The target is Nectin-1 from the pig (Sus scrofa), specifically its Ig-like V-type domain: QVVQVNDSMYGFIGTDVVLHCSFANPLPGVKITQVTWQKATNGSKQNVAIYNPAMGVSVLAPYRERVEFLRPSFTDGTIRLSRLELEDEGVYICEFATFPAGNRESQLNLT

The starting antibody Fv, numbered sequentially along each chain, is: VH: EVQLVESGGGLVQPGGSLRLSCAASGYTFTDFPMHWVRQAPGKGLEWIGGIDPEYGNTIFSPKFKGRFTISADTSKNTAYLQMNSLRAEDTAVYYCARGVGEIGFDYWGQGTLVTVSS VL: DIQMTQSPSSLSASVGDRVTITCRASSSDSIAYHHWYQQKPGKAPKLLIYSATNLQSGVPSRFSGSRSGTDFTLTISSLQPEDFATYYCQQDDVYTTFGQGTKVEIK

Predicted complex (target, then binder):
Amino acid sequence: QVVQVNDSMYGFIGTDVVLHCSFANPLPGVKITQVTWQKATNGSKQNVAIYNPAMGVSVLAPYRERVEFLRPSFTDGTIRLSRLELEDEGVYICEFATFPAGNRESQLNLT
Amino acid sequence: EVQLVESGGGLVQPGGSLRLSCAASGYTFTDFPMHWVRQAPGKGLEWIGGIDPEYGNTIFSPKFKGRFTISADTSKNTAYLQMNSLRAEDTAVYYCARGVGEIGFDYWGQGTLVTVSS
Amino acid sequence: DIQMTQSPSSLSASVGDRVTITCRASSSDSIAYHHWYQQKPGKAPKLLIYSATNLQSGVPSRFSGSRSGTDFTLTISSLQPEDFATYYCQQDDVYTTFGQGTKVEIK
């Protein structure tokens, strides 16, 4: 079971970038319960977007107009980040929460 | 409306057994894990374990492994807590709650009281 | 095994006070999710804050949560009469653990 994301990538200010994320080789009996994108900043993480059964798709306020899940599902967390800004540079984390086994994640750099 | 209703509590003697039920309605039962949490009188919350009703997989707090089992019947939208070899310290209000770690336990039942006393 | 140490165990405060309750997890590297609940006597707990900082739907904006390493904080910016209750933190990793609770009483 692995979370697959793009390798580190870079984009140009004002353009769009697609951050790929998928959950590969799910085992029987493992329930994927949430897909979360986070941005790491100086030892903390901030949620960017969430997909789960209680809320569906939820994109958090700093990103609301610029981030969307392309094919929201429990196995595909791919998002588009539009109109890149310099502040968007950093480490992005795609996380799949599971029950009972706990979460799985992978990360990429955007520069 | 999401509703969780526990039943099956009551008075039981030490060494006895009891099965609690948690009837769920207002949502797709198989979409969310179901958890059991107890609270002894005047004490805090204590998680017992949970179940994924879709696949039947369970997890327990290490403290409760062995005497308690959790099951679910998807045809009745009901989760169960089977408690065996009950002791006085098992006296508590037992709650069921739905949810997963990342969104928390967003709905709880009203609780059912289990009293273990000779 | 993750331990959650909640402080204080009780406090007295007046309406309008700023109230802060802290939970400390025993391990910083294993904490994925952290939540706060309010419980009034004779009632089930009610979710206030999920994933450390997110306000649950229907919860007043005077409630907020924050995290610094293994320290998790619930803040009530201006205490109201309906906020006198017991508050519990919860950590979910592989297992779920509740803090021992903080009772907030009228001064």
């Amino acid at each position: 079971q692995v979370v697959q994301v793009n390798d580190s990538m870079y984009g140009f200010i004002g353009t769009d970038v697609v951050l790929h994320c998928s959950f590969a080789n799910p085992l029987p009996g493992v329930k994927i319960t949430q897909v979360t994108w986070q941005k790491a900043t100086n030892g903390s993480k901030q949620n960017v977007a969430i997909y789960n059964p209680a809320m569906g798709v939820s994109v958090l306020a700093p990103y609301r107009e610029r981030v969307e899940f392309l094919r929201p599902s429990f196995t595909d967390g791919t998002i588009r980040l539009s109109r890149l800004e310099l502040e968007d540079e950093g480490v992005y984390i795609c996380e799949f929460a599971t029950f009972p086994a706990g979460n799985r994640e992978s990360q990429l750099n955007l520069t | 409306e999401v509703q969780l209703v526990e039943s099956g509590g009551g008075l039981v003697q030490p060494g006895g057994s009891l099965r609690l039920s948690c009837a769920a309605s207002g949502y797709t039962f198989t979409d969310f894990p179901m958890h059991w949490v107890r609270q002894a009188p005047g004490k805090g919350l204590e998680w017992i374990g949970g179940i994924d009703p879709e696949y039947g997989n369970t997890i327990f707090s290490p403290k409760f492994k062995g005497r308690f089992t959790i099951s679910a019947d998807t045809s009745k939208n009901t989760a169960y807590l089977q408690m065996n070899s009950l002791r006085a310290e098992d006296t508590a209000v037992y709650y069921c709650a739905r949810g997963v770690g990342e969104i928390g336990f967003d709905y709880w039942g009203q609780g059912t009281l289990v009293t273990v006393s000779s | 095994d993750i331990q959650m140490t909640q402080s204080p165990s009780s406090l007295s405060a007046s309406v309008g006070d700023r109230v802060t309750i802290t939970c400390r997890a025993s391990s910083s590297d294993s904490i994925a999710y952290h939540h706060w609940y309010q419980q009034k006597p004779g009632k089930a707990p009610k979710l206030l804050i999920y994933s450390a900082t997110n306000l649950q739907s229907g919860v007043p904006s005077r409630f907020s949560g924050s995290r610094s390493g293994t320290d998790f904080t619930l803040t009530i910016s201006s205490l109201q009469p309906e906020d006198f209750a017991t508050y519990y933190c919860q950590q979910d990793d592989v297992y779920t653990t509740f803090g021992q609770g903080t009772k907030v009483e009228i001064k």

All structures and binding outcomes here are computed predictions, with no experiment behind them.

## Mutant 1

Should we avoid the heavy swaps D to M at position 31, N to F at 57 and T to L at 58?

Result: Yes, predicted binding drops. Heavy N57 hydrogen-bonds to the backbone of target G29, which phenylalanine's side chain cannot do, while the other two positions contribute little contact. That loss may matter, but the mutant has no reliable pose to inspect. The starting design remains the parent sequence.

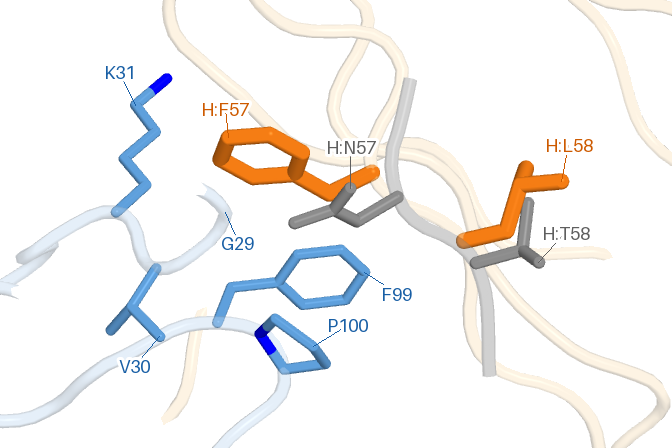
Heavy N57F and T58L near target G29, K31 and F99, with old side chains gray, new ones orange and target residues blue. Each close-up shows one of several predicted models, with close polar atoms joined by dashes; a bond that most other predictions lack is treated as absent in the text.

## Mutant 2

Would the heavy swaps F to L at position 32, Y to L at 55, E to Y at 102 and I to L at 103 disrupt binding?

Result: No, they enhance predicted binding. Heavy E102 hydrogen-bonded to target T33 and Q34. Y102 instead lies against target A97, T98, G102 and N103, hydrogen-bonding to the T98 and G102 backbone. A ring with a polar tip plausibly suits this stretch of small residues and accessible backbone.

Heavy L103 and G101 now engage target Q34, while heavy L32 and L55 keep contact with target P53 and G29, respectively. No swap can claim the gain alone, and all four enter the parent sequence.

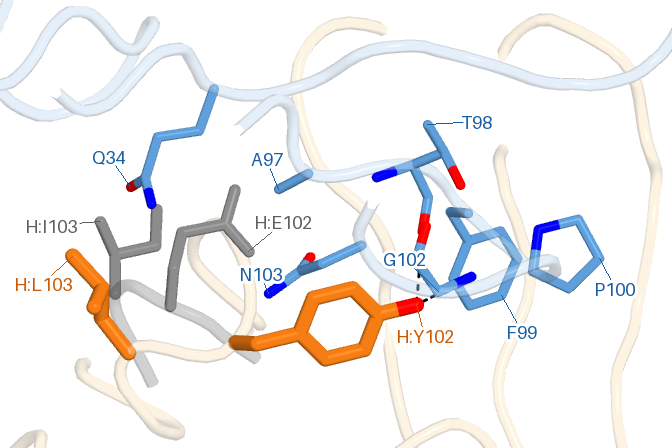
Heavy E102Y and I103L near target Q34, A97, T98, G102 and N103.

## Mutant 3

How would the light swaps Y to R at position 33 and H to Y at 34 change engagement with the target?

Result: They weaken predicted engagement. Light Y33 hydrogen-bonds to target E95 and rests against N103, but here the arginine only grazes them, despite a charge that complements E95. Light position 34 makes no lasting contact either way, and heavy G101 loses its bond to target Q34. Neither swap is kept.

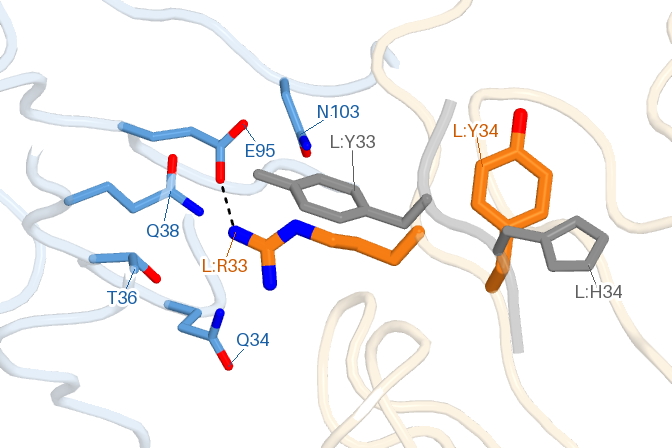
Light Y33R and H34Y near target Q34, E95 and N103.

## Mutant 4

Is it best to avoid heavy I to V at position 51 and R to S at 98, with light Y to I at 50 and N to S at 54?

Result: Yes, predicted binding drops sharply, and no dependable pose emerges. The original residues at most brush the target, so contacts do not explain this. They may support the binding loops instead. The parent sequence stands.

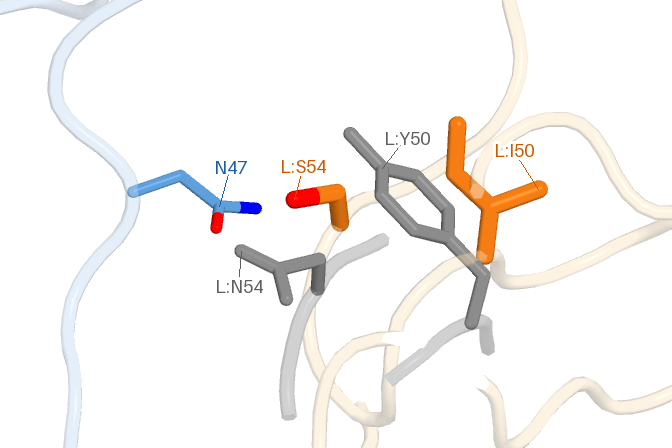
Light N54S and Y50I, with target N47.

## Mutant 5

Would binding be disrupted by heavy L to S at position 32, P to L at 33, D to L at 52 and V to A at 100?

Result: Yes, severely, in the prediction, and the mutant is dropped. Leucine cannot make heavy D52's salt bridge to target K31. Heavy P33's fit against target F99 is also altered, and the side chains touching target P53 and A54 shrink. With the pose uncertain, any of these could be responsible.

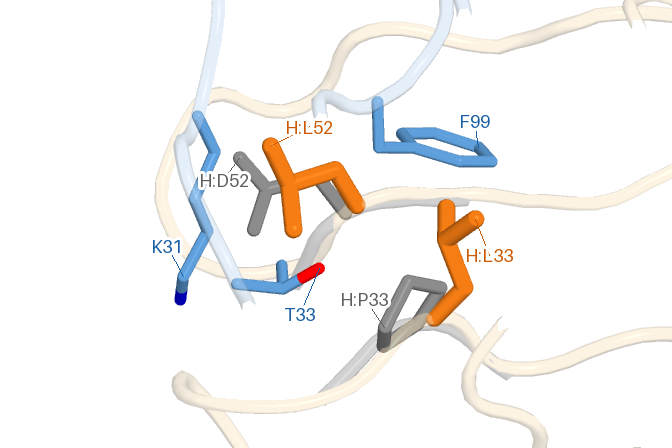
Heavy D52L and P33L, laid onto the parent's pose, near target K31, T33 and F99.

## Mutant 6

How would heavy P to I at position 33, G to L at 50 and L to R at 55 affect engagement?

Result: They greatly weaken predicted engagement, leaving no settled pose. Heavy P33 and G50 lie near target F99, where larger side chains may not fit. Arginine replaces the leucine against target G29, perhaps bringing positive charge too near target K31. None carries forward.

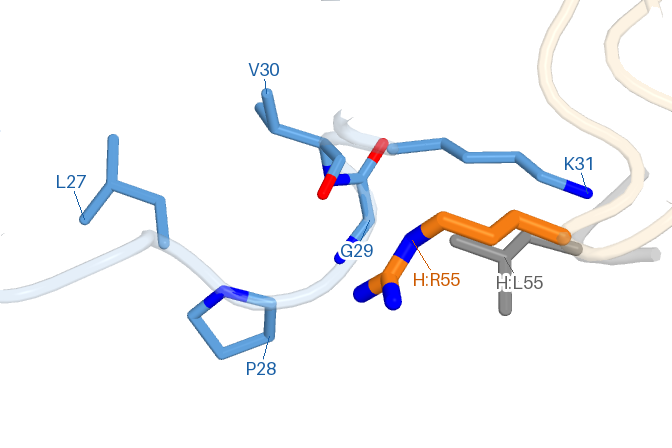
Heavy L55R, laid onto the parent's pose, near target G29, V30 and K31.

## Mutant 7

Should we avoid heavy P to Y at position 33, N to H at 57, V to Q at 100 and G to V at 101?

Result: Yes, predicted binding falls steeply, with no trustworthy pose. Tyrosine may crowd target F99, and valine may restrict the backbone through which heavy G101 bonds to target Q34. The residues touching target G29 and A54 change too, so blame cannot be assigned. We keep the parent sequence.

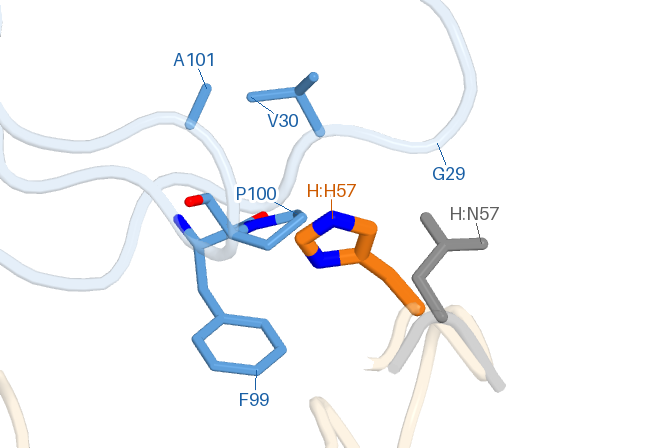
Heavy N57H, laid onto the parent's pose, near target G29, F99 and P100.

## Mutant 8

Would heavy L to R at position 32 and D to W at 52 disrupt binding?

Result: Yes, predicted binding is badly disrupted, and both are discarded. The mutant cannot be placed reliably, but it removes the salt bridge to target K31 and puts a charge where leucine met nonpolar target P53. Both mutants lacking heavy D52 fare very poorly, though both also alter heavy position 32.

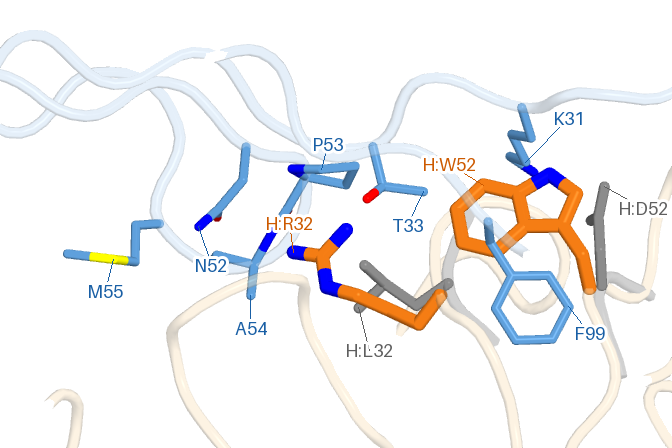
Heavy D52W and L32R, laid onto the parent's pose, near target K31, P53 and F99.

## Mutant 9

How would heavy N to D at position 57, with light I to K at 31 and Y to R at 33, change engagement?

Result: They greatly strengthen predicted engagement. Light R33 replaces tyrosine's hydrogen bond to target E95 with a salt bridge and also hydrogen-bonds to target N47. Heavy D57 leaves target G29 for P100, and heavy H35 gains contact with target F99. Light K31 only skims target N103.

The same arginine made no such bonds in mutant 3, so its value appears to depend on the accompanying swaps. All three join the parent sequence.

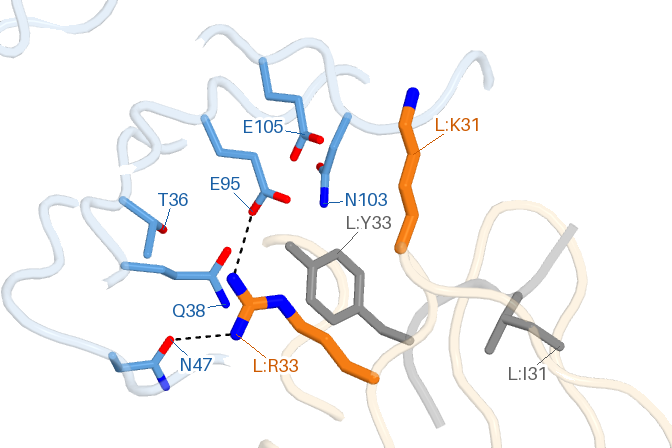
Light Y33R and I31K near target N47, E95 and N103.

## Mutant 10

Should heavy G to F at position 50 and D to Q at 57, with light S to N at 30, be avoided?

Result: Yes, predicted binding drops heavily and the pose becomes uncertain. As in mutant 6, bulk replaces heavy G50 near target F99, suggesting limited room. However, heavy D57's contact with target P100 and light S30's backbone bond to target K45 may also suffer. The parent sequence is unchanged.

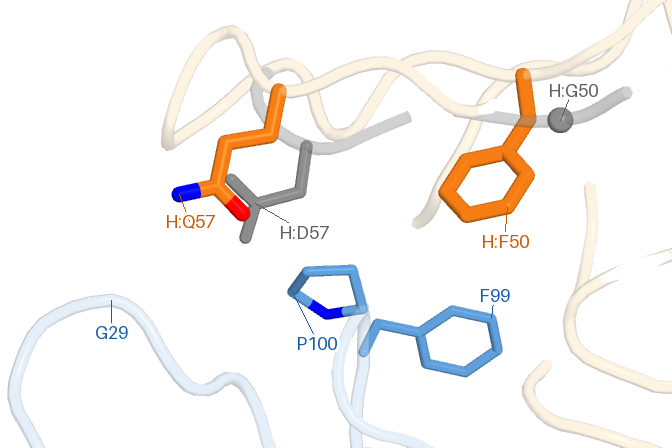
Heavy D57Q and G50F near target G29, F99 and P100.

## Mutant 11

Would heavy D to Y at position 31 and G to E at 101 disrupt binding?

Result: Yes, predicted binding is weaker, and neither is adopted. Heavy Y31 extends aspartate's contact with target P53 to A54 and F74. Heavy E101 keeps the backbone bond to target Q34 and adds a hydrogen bond to N103, but sits near target E95, another negative charge.

The pose shifts, separating heavy L32, D52 and L55 from target P53, F99 and G29, respectively. Repulsion and displacement may outweigh the added contacts.

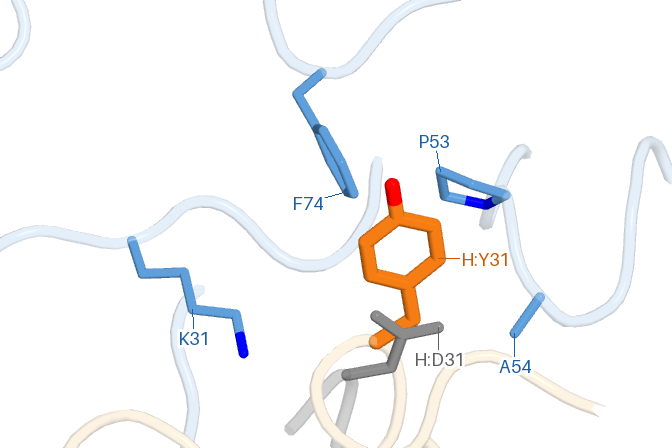
Heavy D31Y near target P53, A54 and F74.

## Mutant 12

What would heavy L to W at position 55 and Y to W at 102 do to engagement?

Result: They weaken it greatly in the prediction, which yields no firm pose. Tryptophan lacks the hydroxyl of heavy Y102 and may be too broad for its site along target A97 to N103. It could also fit poorly against target G29, where leucine sits. Both are set aside.

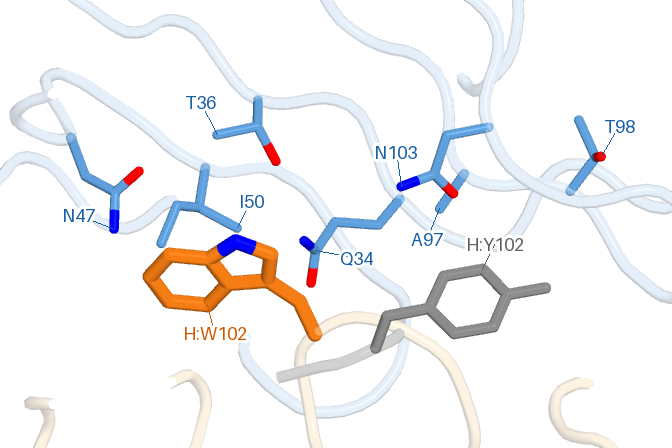
Heavy Y102W near target Q34, A97, T98 and N103.

## Mutant 13

Should we avoid light D to N at position 29 and H to Y at 34?

Result: No, they boost predicted binding, and both enter the parent sequence. Neither position holds a steady target contact before or after, and heavy E54 even loses some packing against target K31, so contacts do not explain the gain. An indirect effect on loop shape or charge is possible. Light Y34 also appeared in mutant 3, again suggesting that context matters.

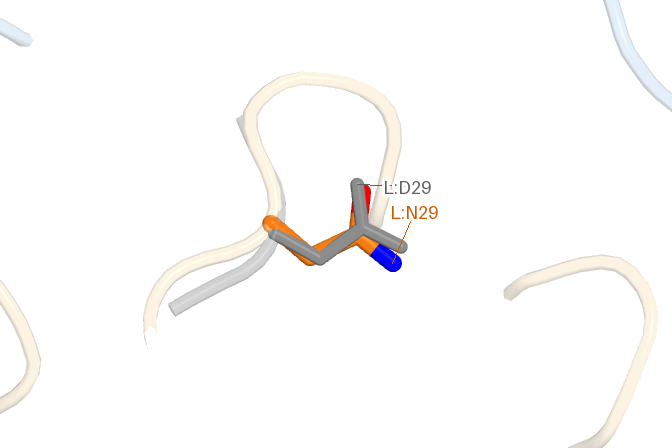
Light D29N, with no target residue close enough to be drawn.

## Mutant 14

Would heavy P to S at position 33, E to P at 54 and V to I at 100, with light Y to E at 50, disrupt binding?

Result: Yes, the predicted loss is large, and no convincing pose remains. Heavy E54's salt bridge to target K31 is removed. Polar or charged residues replace heavy P33 against target F99 and light Y50 against target M55, probably poor matches for these nonpolar partners. Isoleucine may also crowd target N52 and A54. None is retained.

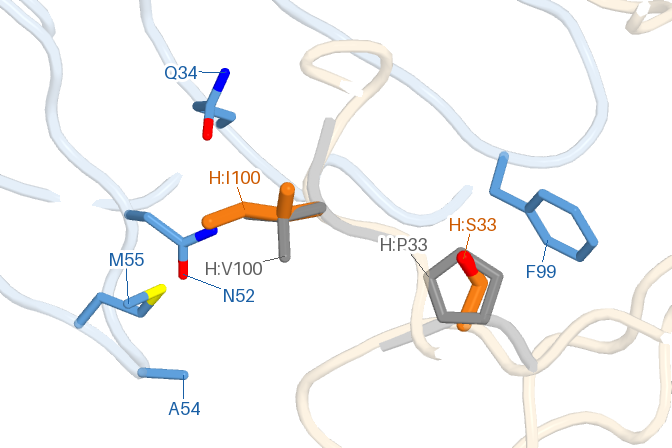
Heavy V100I and P33S near target N52, A54 and F99.

## Mutant 15

How would heavy R to V at position 98 and G to V at 101, with light R to N at 33 and V to M at 94, change engagement?

Result: They sharply weaken predicted engagement, leaving the pose unresolved. Asparagine cannot reproduce light R33's salt bridge to target E95, and valine may again distort the heavy loop at target Q34. The other two positions make only glancing contact. The parent sequence stays.

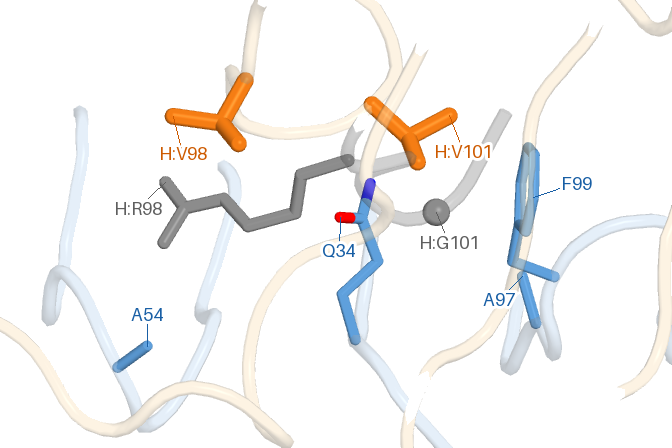
Heavy G101V and R98V near target Q34, A54 and A97.

## Mutant 16

Should we avoid heavy L to H at position 103, with light R to T at 33 and N to F at 54?

Result: Yes, predicted binding drops steeply, without a credible pose. Light R33 and N54 both hydrogen-bond to target N47. Threonine is probably too short and cannot form the E95 salt bridge, while phenylalanine has no polar group. Histidine may also suit target Q34 and I50 less well than leucine. These swaps are rejected.

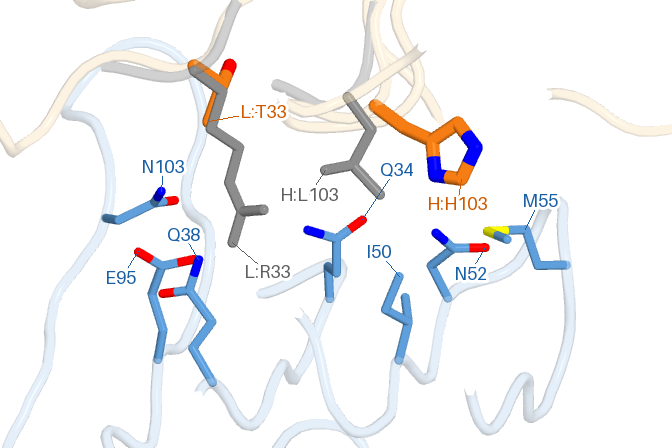
Heavy L103H and light R33T, laid onto the parent's pose, near target Q34, I50 and E95.

## What the target wants

The best design is mutant 13, which also carries the swaps of mutants 2 and 9. It is predicted to bind far better than the start, with a confidently modelled interface: VH: EVQLVESGGGLVQPGGSLRLSCAASGYTFTDLPMHWVRQAPGKGLEWIGGIDPELGDTIFSPKFKGRFTISADTSKNTAYLQMNSLRAEDTAVYYCARGVGYLGFDYWGQGTLVTVSS VL: DIQMTQSPSSLSASVGDRVTITCRASSSNSKARYHWYQQKPGKAPKLLIYSATNLQSGVPSRFSGSRSGTDFTLTISSLQPEDFATYYCQQDDVYTTFGQGTKVEIK

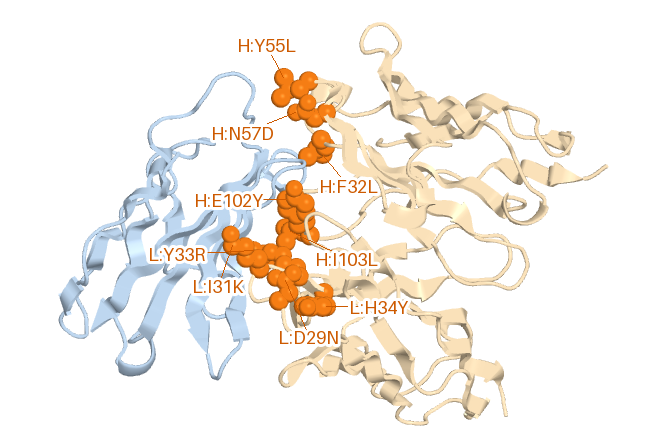
The whole final complex, with the target pale blue, the binder pale orange and side chains that differ from the start as orange spheres.

Because the swaps came in groups, individual preferences are inferences. The predictions favor complementary charges at two sites: acidic heavy D52 and E54 for target K31, and basic light R33 for target E95. Target N47 takes hydrogen bonds from light R33, S51 and N54.

They also favor close packing around target F99 and P100 from heavy P33, H35, D57 and I59, with tyrosine at heavy 102 bonding to the nearby target backbone. Medium-sized nonpolar side chains suit heavy 32, 55, 100 and 103, facing target P53, G29, A54 and I50, respectively, while light Y50 covers target M55.

The predictions argue against replacing heavy P33, enlarging heavy G50 or G101, introducing tryptophans at heavy 55 and 102 together, removing the salt bridges, or placing an acid near target E95. Positions with little direct contact also deserve care, since changing them accompanies both predicted gains and large losses.